# Designing an antibody against a NIPSNAP domain protein

The target is a NIPSNAP domain-containing protein from Paenibacillus, possibly a single domain of it. Its binding site combines helical surface with a neighbouring loop.

Target sequence: MCKVFVEYTIDQENRLTYLYYMQKIIKQTGLELFEGTDQPGLFIEIWSDVNYTDYESMKIERLNPIKGSVWESFEDMILGGLSKLHIWHFSNPHTE

The binder is an antibody Fv with a heavy chain (HC) and a light chain (LC).

Starting design: VH: EVQLVESGGGLVQPGGSLRLSCAASGFDIFFYYIHWVRQAPGKGLEWVGWIFSFDDSTDYADSVKGRFTISADTSKNTAYLQMNSLRAEDTAVYYCARLGDGYGYWGQGTLVTVSS VL: DIQMTQSPSSLSASVGDRVTITCRASQDIGDYLAWYQQKPGKAPKLLIYSASNLQSGVPSRFSGSGSGTDFTLTISSLQPEDFATYYCQQLKSSPFTFGQGTKVEIK

Predicted starting complex, target first:
């Protein structure tokens, strides 16, 4: 089983717009979204069943979104811009 | 890999209706503008309209406003072009495309012929 | 609406020639300009995006330049496979209009 984690901080002024976007994205994709309990505005997306090849494509697109995509608007909502978006791929640990 | 496949073209009488489909694979249309572009025989490319499934917004060229409707079914990853009140000048190959900065993915096109 | 005007509408050139096609926007579009190649019976193919960036897999003899309202597509040494029609498209604002096209014929 593989998961992709995406982490960023949302500027307070953009919080309502961001959550409106994410509500639609969650409904479409089934991703799980969490906010830091002690860090308001820090969000983590959890994507299930994303293989490493698809993760590599996702990483490129999330960090370098094309004009006209949903992900382009994240540049303006993320505190510090997309350079502050962090993305990782995790899989179940090996058992020998 | 990104693919777009149009279908539903054919012969139709003036004043008739036709629905084109644009089946997408390799990406989720929810996140992107899907465009319709047409090309009359021997003529240039004419932008027809787009849909942005994220918010269900659309826009249309003046030449088709009120007659054409673009929609999408994201569960089928498919966009549609509903063409009503067809005229002879609507005769064209119709393409669907994912266009944007750094993207130029086009289907192969489907021919619509409007003739009595 | 933003009008896109291409010139020339057609041209004839020999293999090895330098070919220049221009596109003018009726208002400032920054660098939101794409160039396409279309061969008969085929869908358009993206050559240049953001006015000057070469699309992956496109030969380096193709280049784009310009910003604002005046844009140029250049083929530095015309090859037999470059016989096609070329279109510009603005991607600044809807409606996303195309130029009328330039047909390139080999002498």
């Amino acid at each position: 089983m593989c998961k992709v984690f995406v982490e960023y901080t949302i500027d307070q002024e953009n919080r309502l717009t961001y959550l409106y976007y994410m509500q639609k994205i969650i409904k479409q994709t089934g991703l799980e979204l969490f906010e830091g309990t002690d860090q308001p505005g820090l969000f983590i997306e959890i994507w299930s069943d994303v293989n490493y090849t698809d993760y590599e494509s996702m990483k490129i697109e999330r960090l370098n979104p094309i004009k006209g995509s949903v992900w382009e608007s994240f540049e303006d909502m993320i505190l510090g811009g997309l350079s502050k978006l962090h993305i990782w791929h995790f899989s179940n640990p090996h058992t020998e | 890999e990104v693919q777009l496949v149009e279908s539903g073209g054919g012969l139709v009488q003036p004043g008739g209706s036709l629905r084109l489909s644009c089946a997408a694979s390799g990406f989720d249309i929810f996140f992107y503008y899907i465009h319709w572009v047409r090309q009359a025989p021997g003529k240039g490319l004419e932008w027809v309209g787009w849909i942005f499934s994220f918010d269900d917004s659309t826009d249309y060229a003046d030449s088709v406003k009120g007659r054409f409707t673009i929609s999408a079914d994201t569960s089928k990853n498919t966009a549609y072009l509903q063409m009503n009140s067809l005229r002879a000048e609507d005769t064209a190959v119709y393409y669907c495309a994912r266009l944007g900065d750094g993207y130029g993915y086009w289907g192969q096109g489907t021919l619509v012929t409007v003739s009595s | 609406d933003i009008q896109m005007t291409q010139s020339p509408s057609s041209l004839s050139a020999s293999v090895g020639d330098r070919v220049t096609i221009t596109c003018r926007a009726s208002q400032d579009i920054g660098d939101y300009l794409a160039w396409y190649q279309q061969k008969p019976g085929k869908a358009p193919k993206l050559l240049i995006y953001s006015a000057s960036n070469l699309q992956s897999g496109v030969p380096s003899r193709f280049s784009g330049s310009g910003s604002g309202t005046d844009f140029t597509l250049t083929i530095s040494s015309l090859q037999p496979e470059d016989f096609a029609t070329y279109y510009c498209q603005q991607l600044k604002s809807s409606p996303f209009t195309f130029g009328q096209g330039t047909k390139v014929e080999i002498k």

Numbering runs sequentially along each chain, and residues without an HC or LC label belong to the target. The site's helices supply Y21, K24, I25, Q28, T29, E61, V70 and W71, and its loop supplies P65, I66, K67, G68 and S69.

None of these antibodies has been made or tested, so all structures and binding effects are predictions. Each variant is built from and compared with the current lead, initially the starting design.

## CDR-H1, CDR-H2 and the base of CDR-H3

What happens with HC F31Y/Y33N/Y103F? HC F31 in CDR-H1 sits against I25, T29, V70 and W71 and shares a backbone hydrogen bond with V70. HC Y33 rests on G68, and HC Y103 in CDR-H3 meets I66.

Prediction: Binding is expected to weaken sharply, and the starting design stays. No reliable pose emerges. A new hydroxyl may suit the largely nonpolar patch around V70 poorly, but any of the substitutions could be responsible.

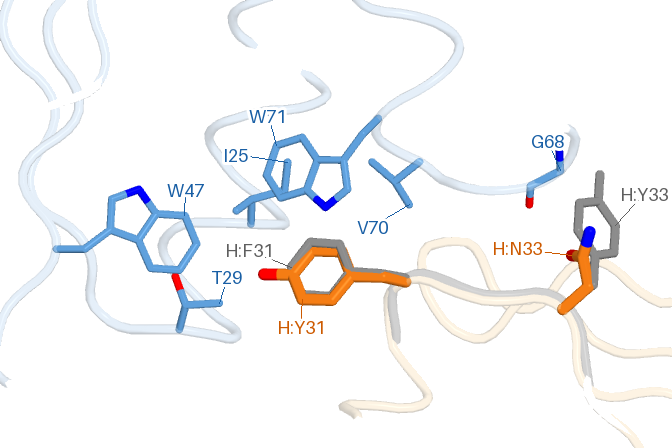
HC F31Y/Y33N laid onto the earlier pose, with old side chains in gray, new ones in orange, and target residues including I25, T29, G68, V70 and W71 in blue. Only one of the repeated predictions is pictured each time, with dashes for its possible hydrogen bonds; some don't hold up in repeat predictions, and the text doesn't count them.

How does HC Y32H/F54I fare? HC Y32 hydrogen-bonds to E61 and lies against E61 and S69. HC F54 in CDR-H2 covers Y21, K24, I25 and V70, with a backbone hydrogen bond to K24.

Prediction: Predicted binding is greatly reduced, and the variant is dropped. Its placement is uncertain. Histidine may fall short of E61, and isoleucine may cover less helical surface than a ring.

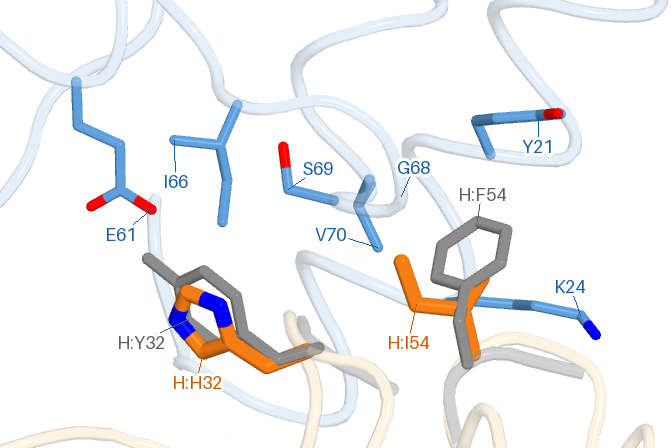
HC Y32H/F54I laid onto the earlier pose near Y21, K24, E61, S69 and V70.

What about HC S53A/R98M? Neither HC S53 in CDR-H2 nor HC R98 at the base of CDR-H3 touches the target consistently.

Prediction: The pair is expected to help, and it becomes the current lead. HC A53 still has no steady contact and HC M98 only grazes I66, so contacts do little to explain the gain. Removing polar groups might help the antibody's loops settle.

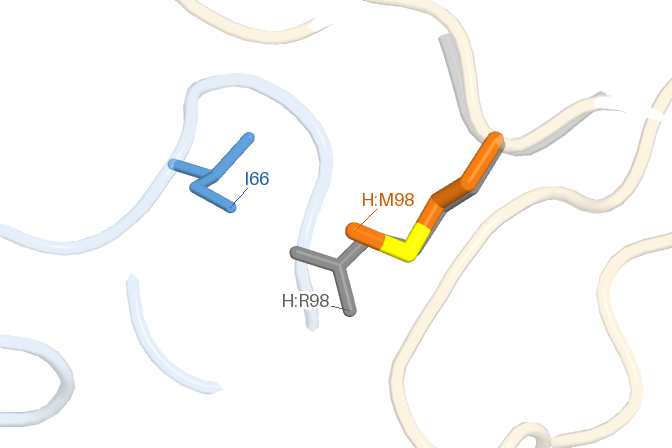
HC R98M beside I66.

What does HC F31L do alone? It replaces the ring that meets I25, T29, V70 and W71.

Prediction: Leucine is predicted to weaken binding severely and is not kept. No dependable pose remains. Since leucine is also nonpolar, this patch probably needs the size or flat shape of phenylalanine as well.

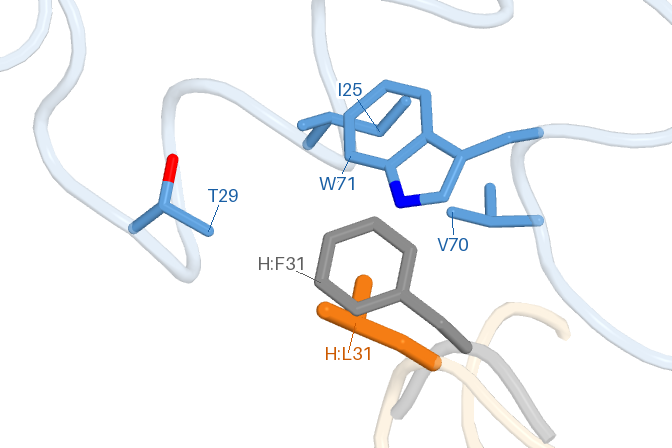
HC F31L with I25, T29, V70 and W71.

## CDR-H3 and CDR-L1 around K67

What follows from HC G100Y/G102P together with LC Y32E? Neither CDR-H3 glycine has a lasting target contact, while LC Y32 in CDR-L1 lies against K67 and hydrogen-bonds to it.

Prediction: Predicted binding is improved, and all three substitutions are carried forward. LC E32 forms a salt bridge with K67, and HC Y100 packs and hydrogen-bonds there, while HC D101 loses its contact with that lysine. HC P102 has no steady partner. Pairing a charge and a ring with K67 plausibly helps, though their shares cannot be separated here.

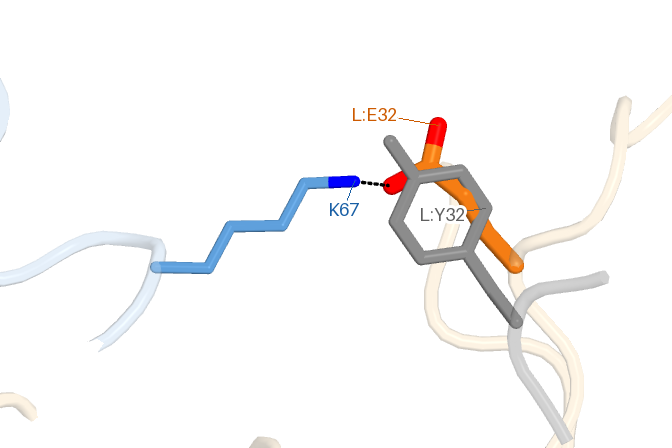
LC Y32E beside K67.

How does HC Y100I compare? The tyrosine it replaces both leans on K67 and hydrogen-bonds to it.

Prediction: This substitution is expected to hurt, so tyrosine stays. Isoleucine touches I66 and K67 but makes no hydrogen bond. A ring with a polar tip seems a better match for lysine's long, charged side chain.

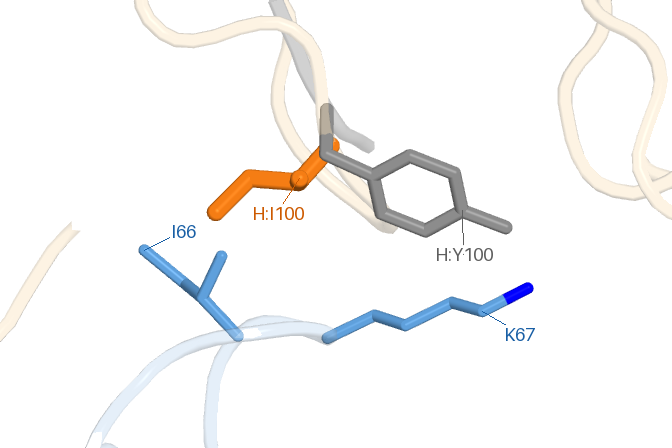
HC Y100I with I66 and K67.

## The heavy-chain loops across the helices and I66

What is the effect of HC F30Y/Y32L in CDR-H1? HC F30 lies along K24, I25 and Q28. In the current lead, HC Y32 hydrogen-bonds to E61 and touches I66 and S69.

Prediction: Modelled binding drops steeply, and the pair is set aside. The pose shifts, leaving HC Y30 touching only Q28 and HC L32 only S69. Losing the E61 bond and the packing against I25 could both contribute.

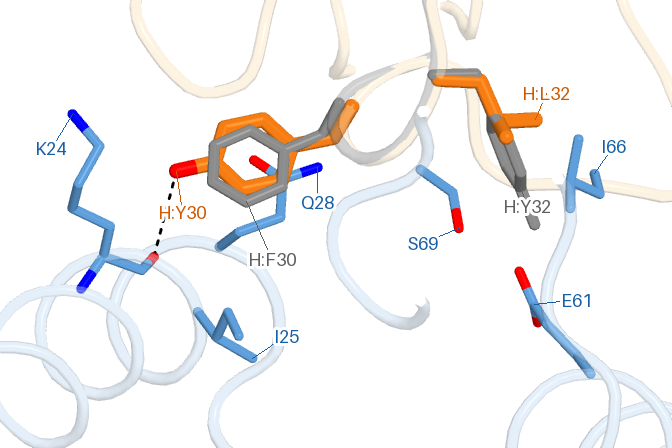
HC F30Y/Y32L with K24, I25, Q28, E61, I66 and S69.

And HC F30Y/F31M/Y32L? This alters the same two positions along with the ring between them, which faces I25, T29, V70 and W71.

Prediction: Predicted binding is far below that of the current lead, which stays. The antibody cannot be placed with confidence. The flanking pair already does badly, so methionine's own effect is unknown.

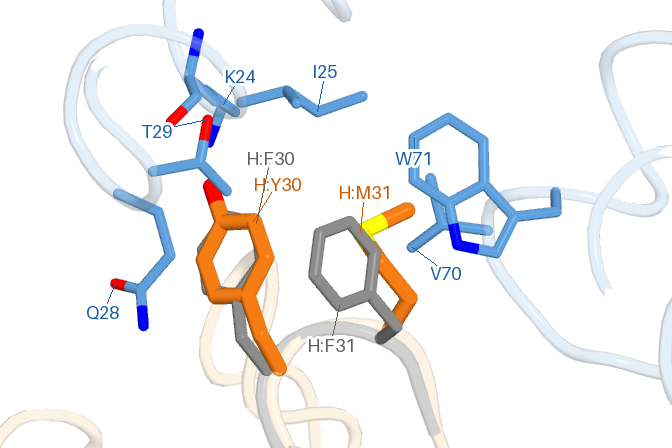
HC F30Y/F31M laid onto the earlier pose near K24, I25, Q28, T29, V70 and W71.

What does HC P102S/Y103T do in CDR-H3? The proline has no consistent target contact, and the tyrosine rests against I66.

Prediction: The pair is predicted to strengthen binding and joins the current lead. HC T103 still meets I66, and HC S102 gains no steady partner, so the contacts leave the improvement unexplained. A ring appears unnecessary here, and the loop may adopt a more comfortable shape.

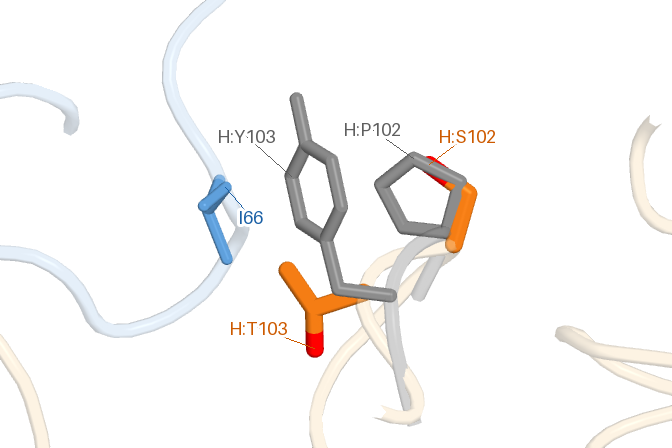
HC P102S/Y103T near I66.

How does HC Y32F/Y33F turn out? It removes the hydroxyls from HC Y32, which bonds to E61 and touches I66 and S69, and from HC Y33, which covers G68.

Prediction: The change is expected to hurt badly and is discarded. No trustworthy pose is found. Phenylalanine cannot supply the hydroxyl's bond to E61, a plausible cause, although the neighbouring substitution may also matter.

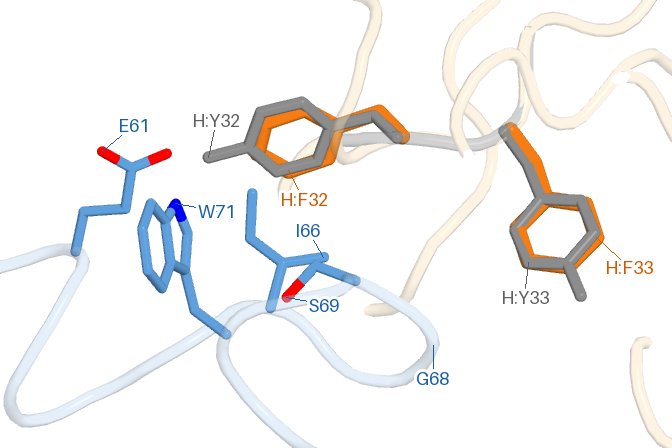
HC Y32F/Y33F laid onto the earlier pose near E61, I66, G68, S69 and W71.

What comes of HC F30Y/F52Y/F54V? HC F30 contacts K24, I25 and Q28. In CDR-H2, HC F52 touches V70, and HC F54 spans Y21, K24, I25 and V70.

Prediction: Predicted binding is sharply reduced, leaving the current lead in place. The complex has no clear arrangement. Added hydroxyls and a much smaller valine may together spoil the cover over I25 and V70.

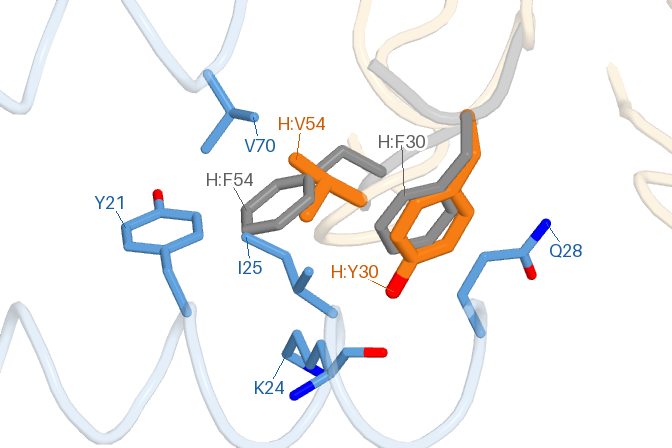
HC F30Y/F54V with Y21, K24, I25, Q28 and V70.

How does HC F31L behave now that CDR-H3 and CDR-L1 have changed? The phenylalanine still sits against I25, T29, V70 and W71.

Prediction: Once more, leucine is predicted to weaken binding greatly, and phenylalanine stays. The pose is again unreliable, which suggests that gains elsewhere cannot make up for this ring.

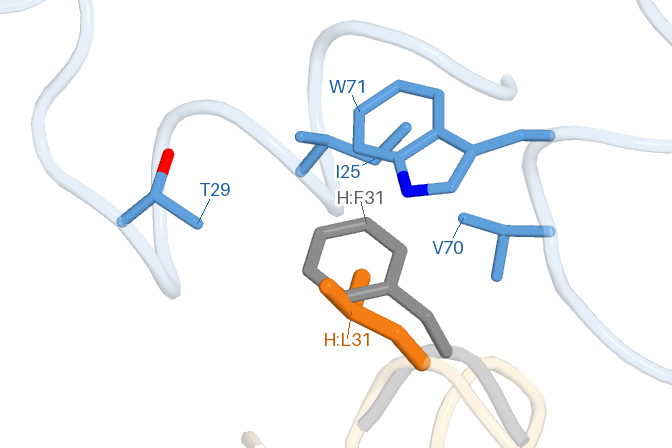
HC F31L beside I25, T29, V70 and W71.

What if two aspartates change, in HC D28K/D101L? HC D28 in CDR-H1 hydrogen-bonds to Q28, and HC D101 is back against K67 in the current lead.

Prediction: A large loss of binding is expected, and neither substitution is kept. No convincing pose results. Removing two negative charges and adding a positive one may be unfavorable at a site bearing K24 and K67.

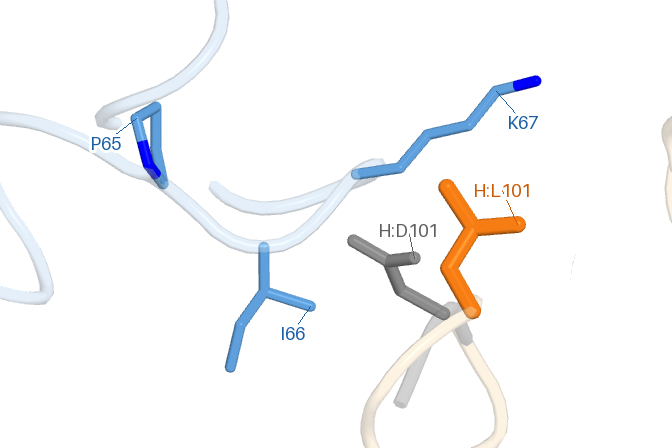
HC D101L with P65, I66 and K67.

Where does HC F31I/F54S lead? Both rings touch I25 and V70, with HC F31 also reaching T29 and W71, and HC F54 reaching Y21 and K24.

Prediction: Computed binding is much weaker, so both rings remain. The variant's position on the target is unresolved. Smaller side chains probably leave the nonpolar patch poorly covered, though neither substitution is tested alone.

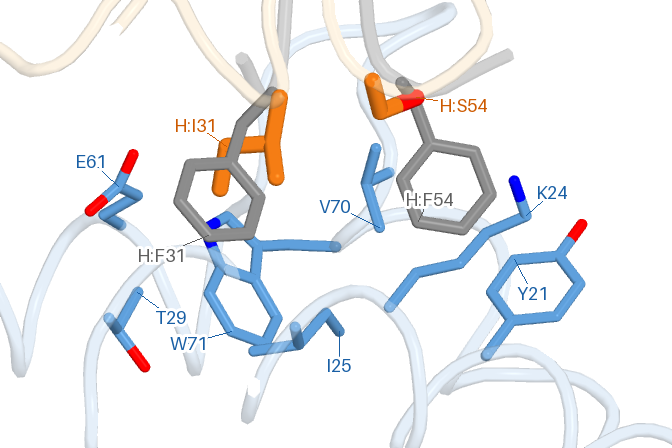
HC F31I/F54S laid onto the earlier pose near Y21, K24, I25, T29, V70 and W71.

## Contacts at G68 and V70

What does HC Y33H do? The CDR-H1 tyrosine it replaces lies over G68.

Prediction: Histidine is expected to help and enters the current lead. It keeps the packing and adds a hydrogen bond to the G68 backbone. Glycine leaves its backbone accessible, and a compact polar ring seems well placed to use it.

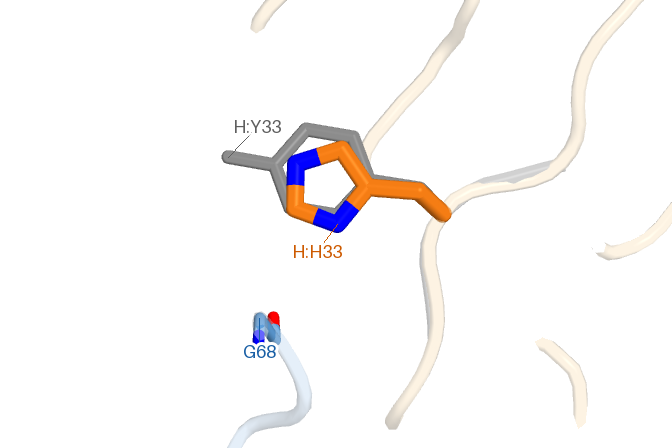
HC Y33H beside G68.

How does HC F52M fare? This CDR-H2 phenylalanine rests on V70.

Prediction: Predicted binding is essentially unchanged, and the current lead keeps phenylalanine. Methionine also reaches V70, suggesting that a flexible nonpolar chain can stand in for this ring.

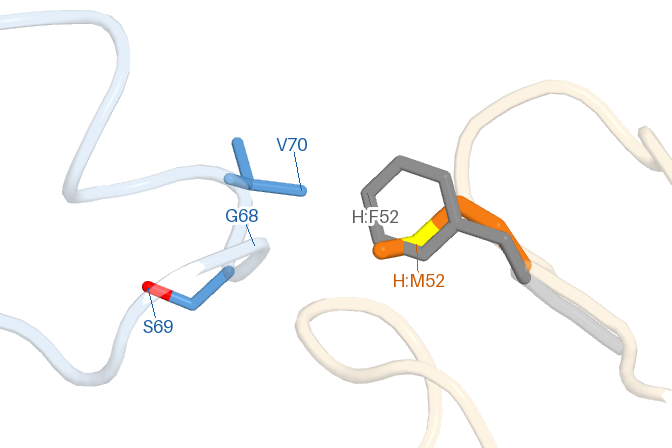
HC F52M with G68, S69 and V70.

## The whole interface

The best design overall carries HC Y33H/S53A/R98M/G100Y/G102S/Y103T and LC Y32E. Its predicted binding is greatly improved over the start, and its interface is modelled with confidence.

Final design: VH: EVQLVESGGGLVQPGGSLRLSCAASGFDIFFYHIHWVRQAPGKGLEWVGWIFAFDDSTDYADSVKGRFTISADTSKNTAYLQMNSLRAEDTAVYYCAMLYDSTGYWGQGTLVTVSS VL: DIQMTQSPSSLSASVGDRVTITCRASQDIGDELAWYQQKPGKAPKLLIYSASNLQSGVPSRFSGSGSGTDFTLTISSLQPEDFATYYCQQLKSSPFTFGQGTKVEIK

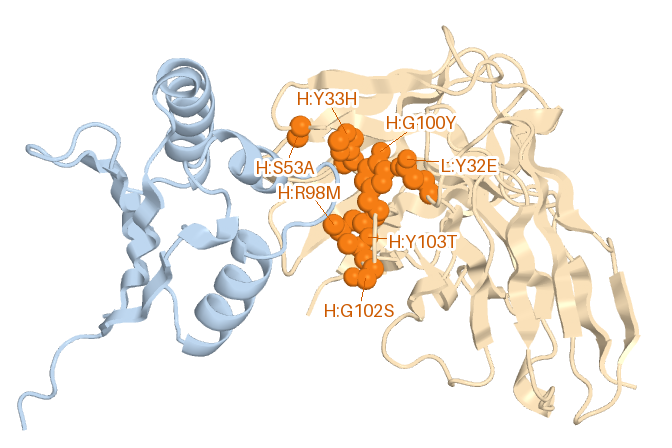
The final complex, with the target in pale blue, the binder in pale orange, and side chains that differ from the start as orange spheres.

On the helical surface around I25 and V70, the predictions favor phenylalanines. The evidence is clearest for HC F31, where leucine alone is very costly. HC F30 and HC F54 look worth keeping, though they change only alongside other positions, while HC position 52 accepts methionine. Keeping HC Y32 for E61 and HC D28 for Q28 is also favored, again on the evidence of combined substitutions.

Along the target's loop, the predictions favor more polar partners. HC H33 bonds to the G68 backbone, and a small HC T103 suffices beside I66. In the final model, K67 forms a salt bridge with LC E32 and a hydrogen bond through its backbone with HC D101. It also packs against HC Y100, whose earlier hydrogen bond is no longer seen.

The changes to avoid, by these predictions, are isoleucine at HC position 100 and variants that shrink or add hydroxyls to the phenylalanine cluster at HC positions 30, 31 and 54, give up the bond to E61, or make the binding surface more positive by replacing its aspartates.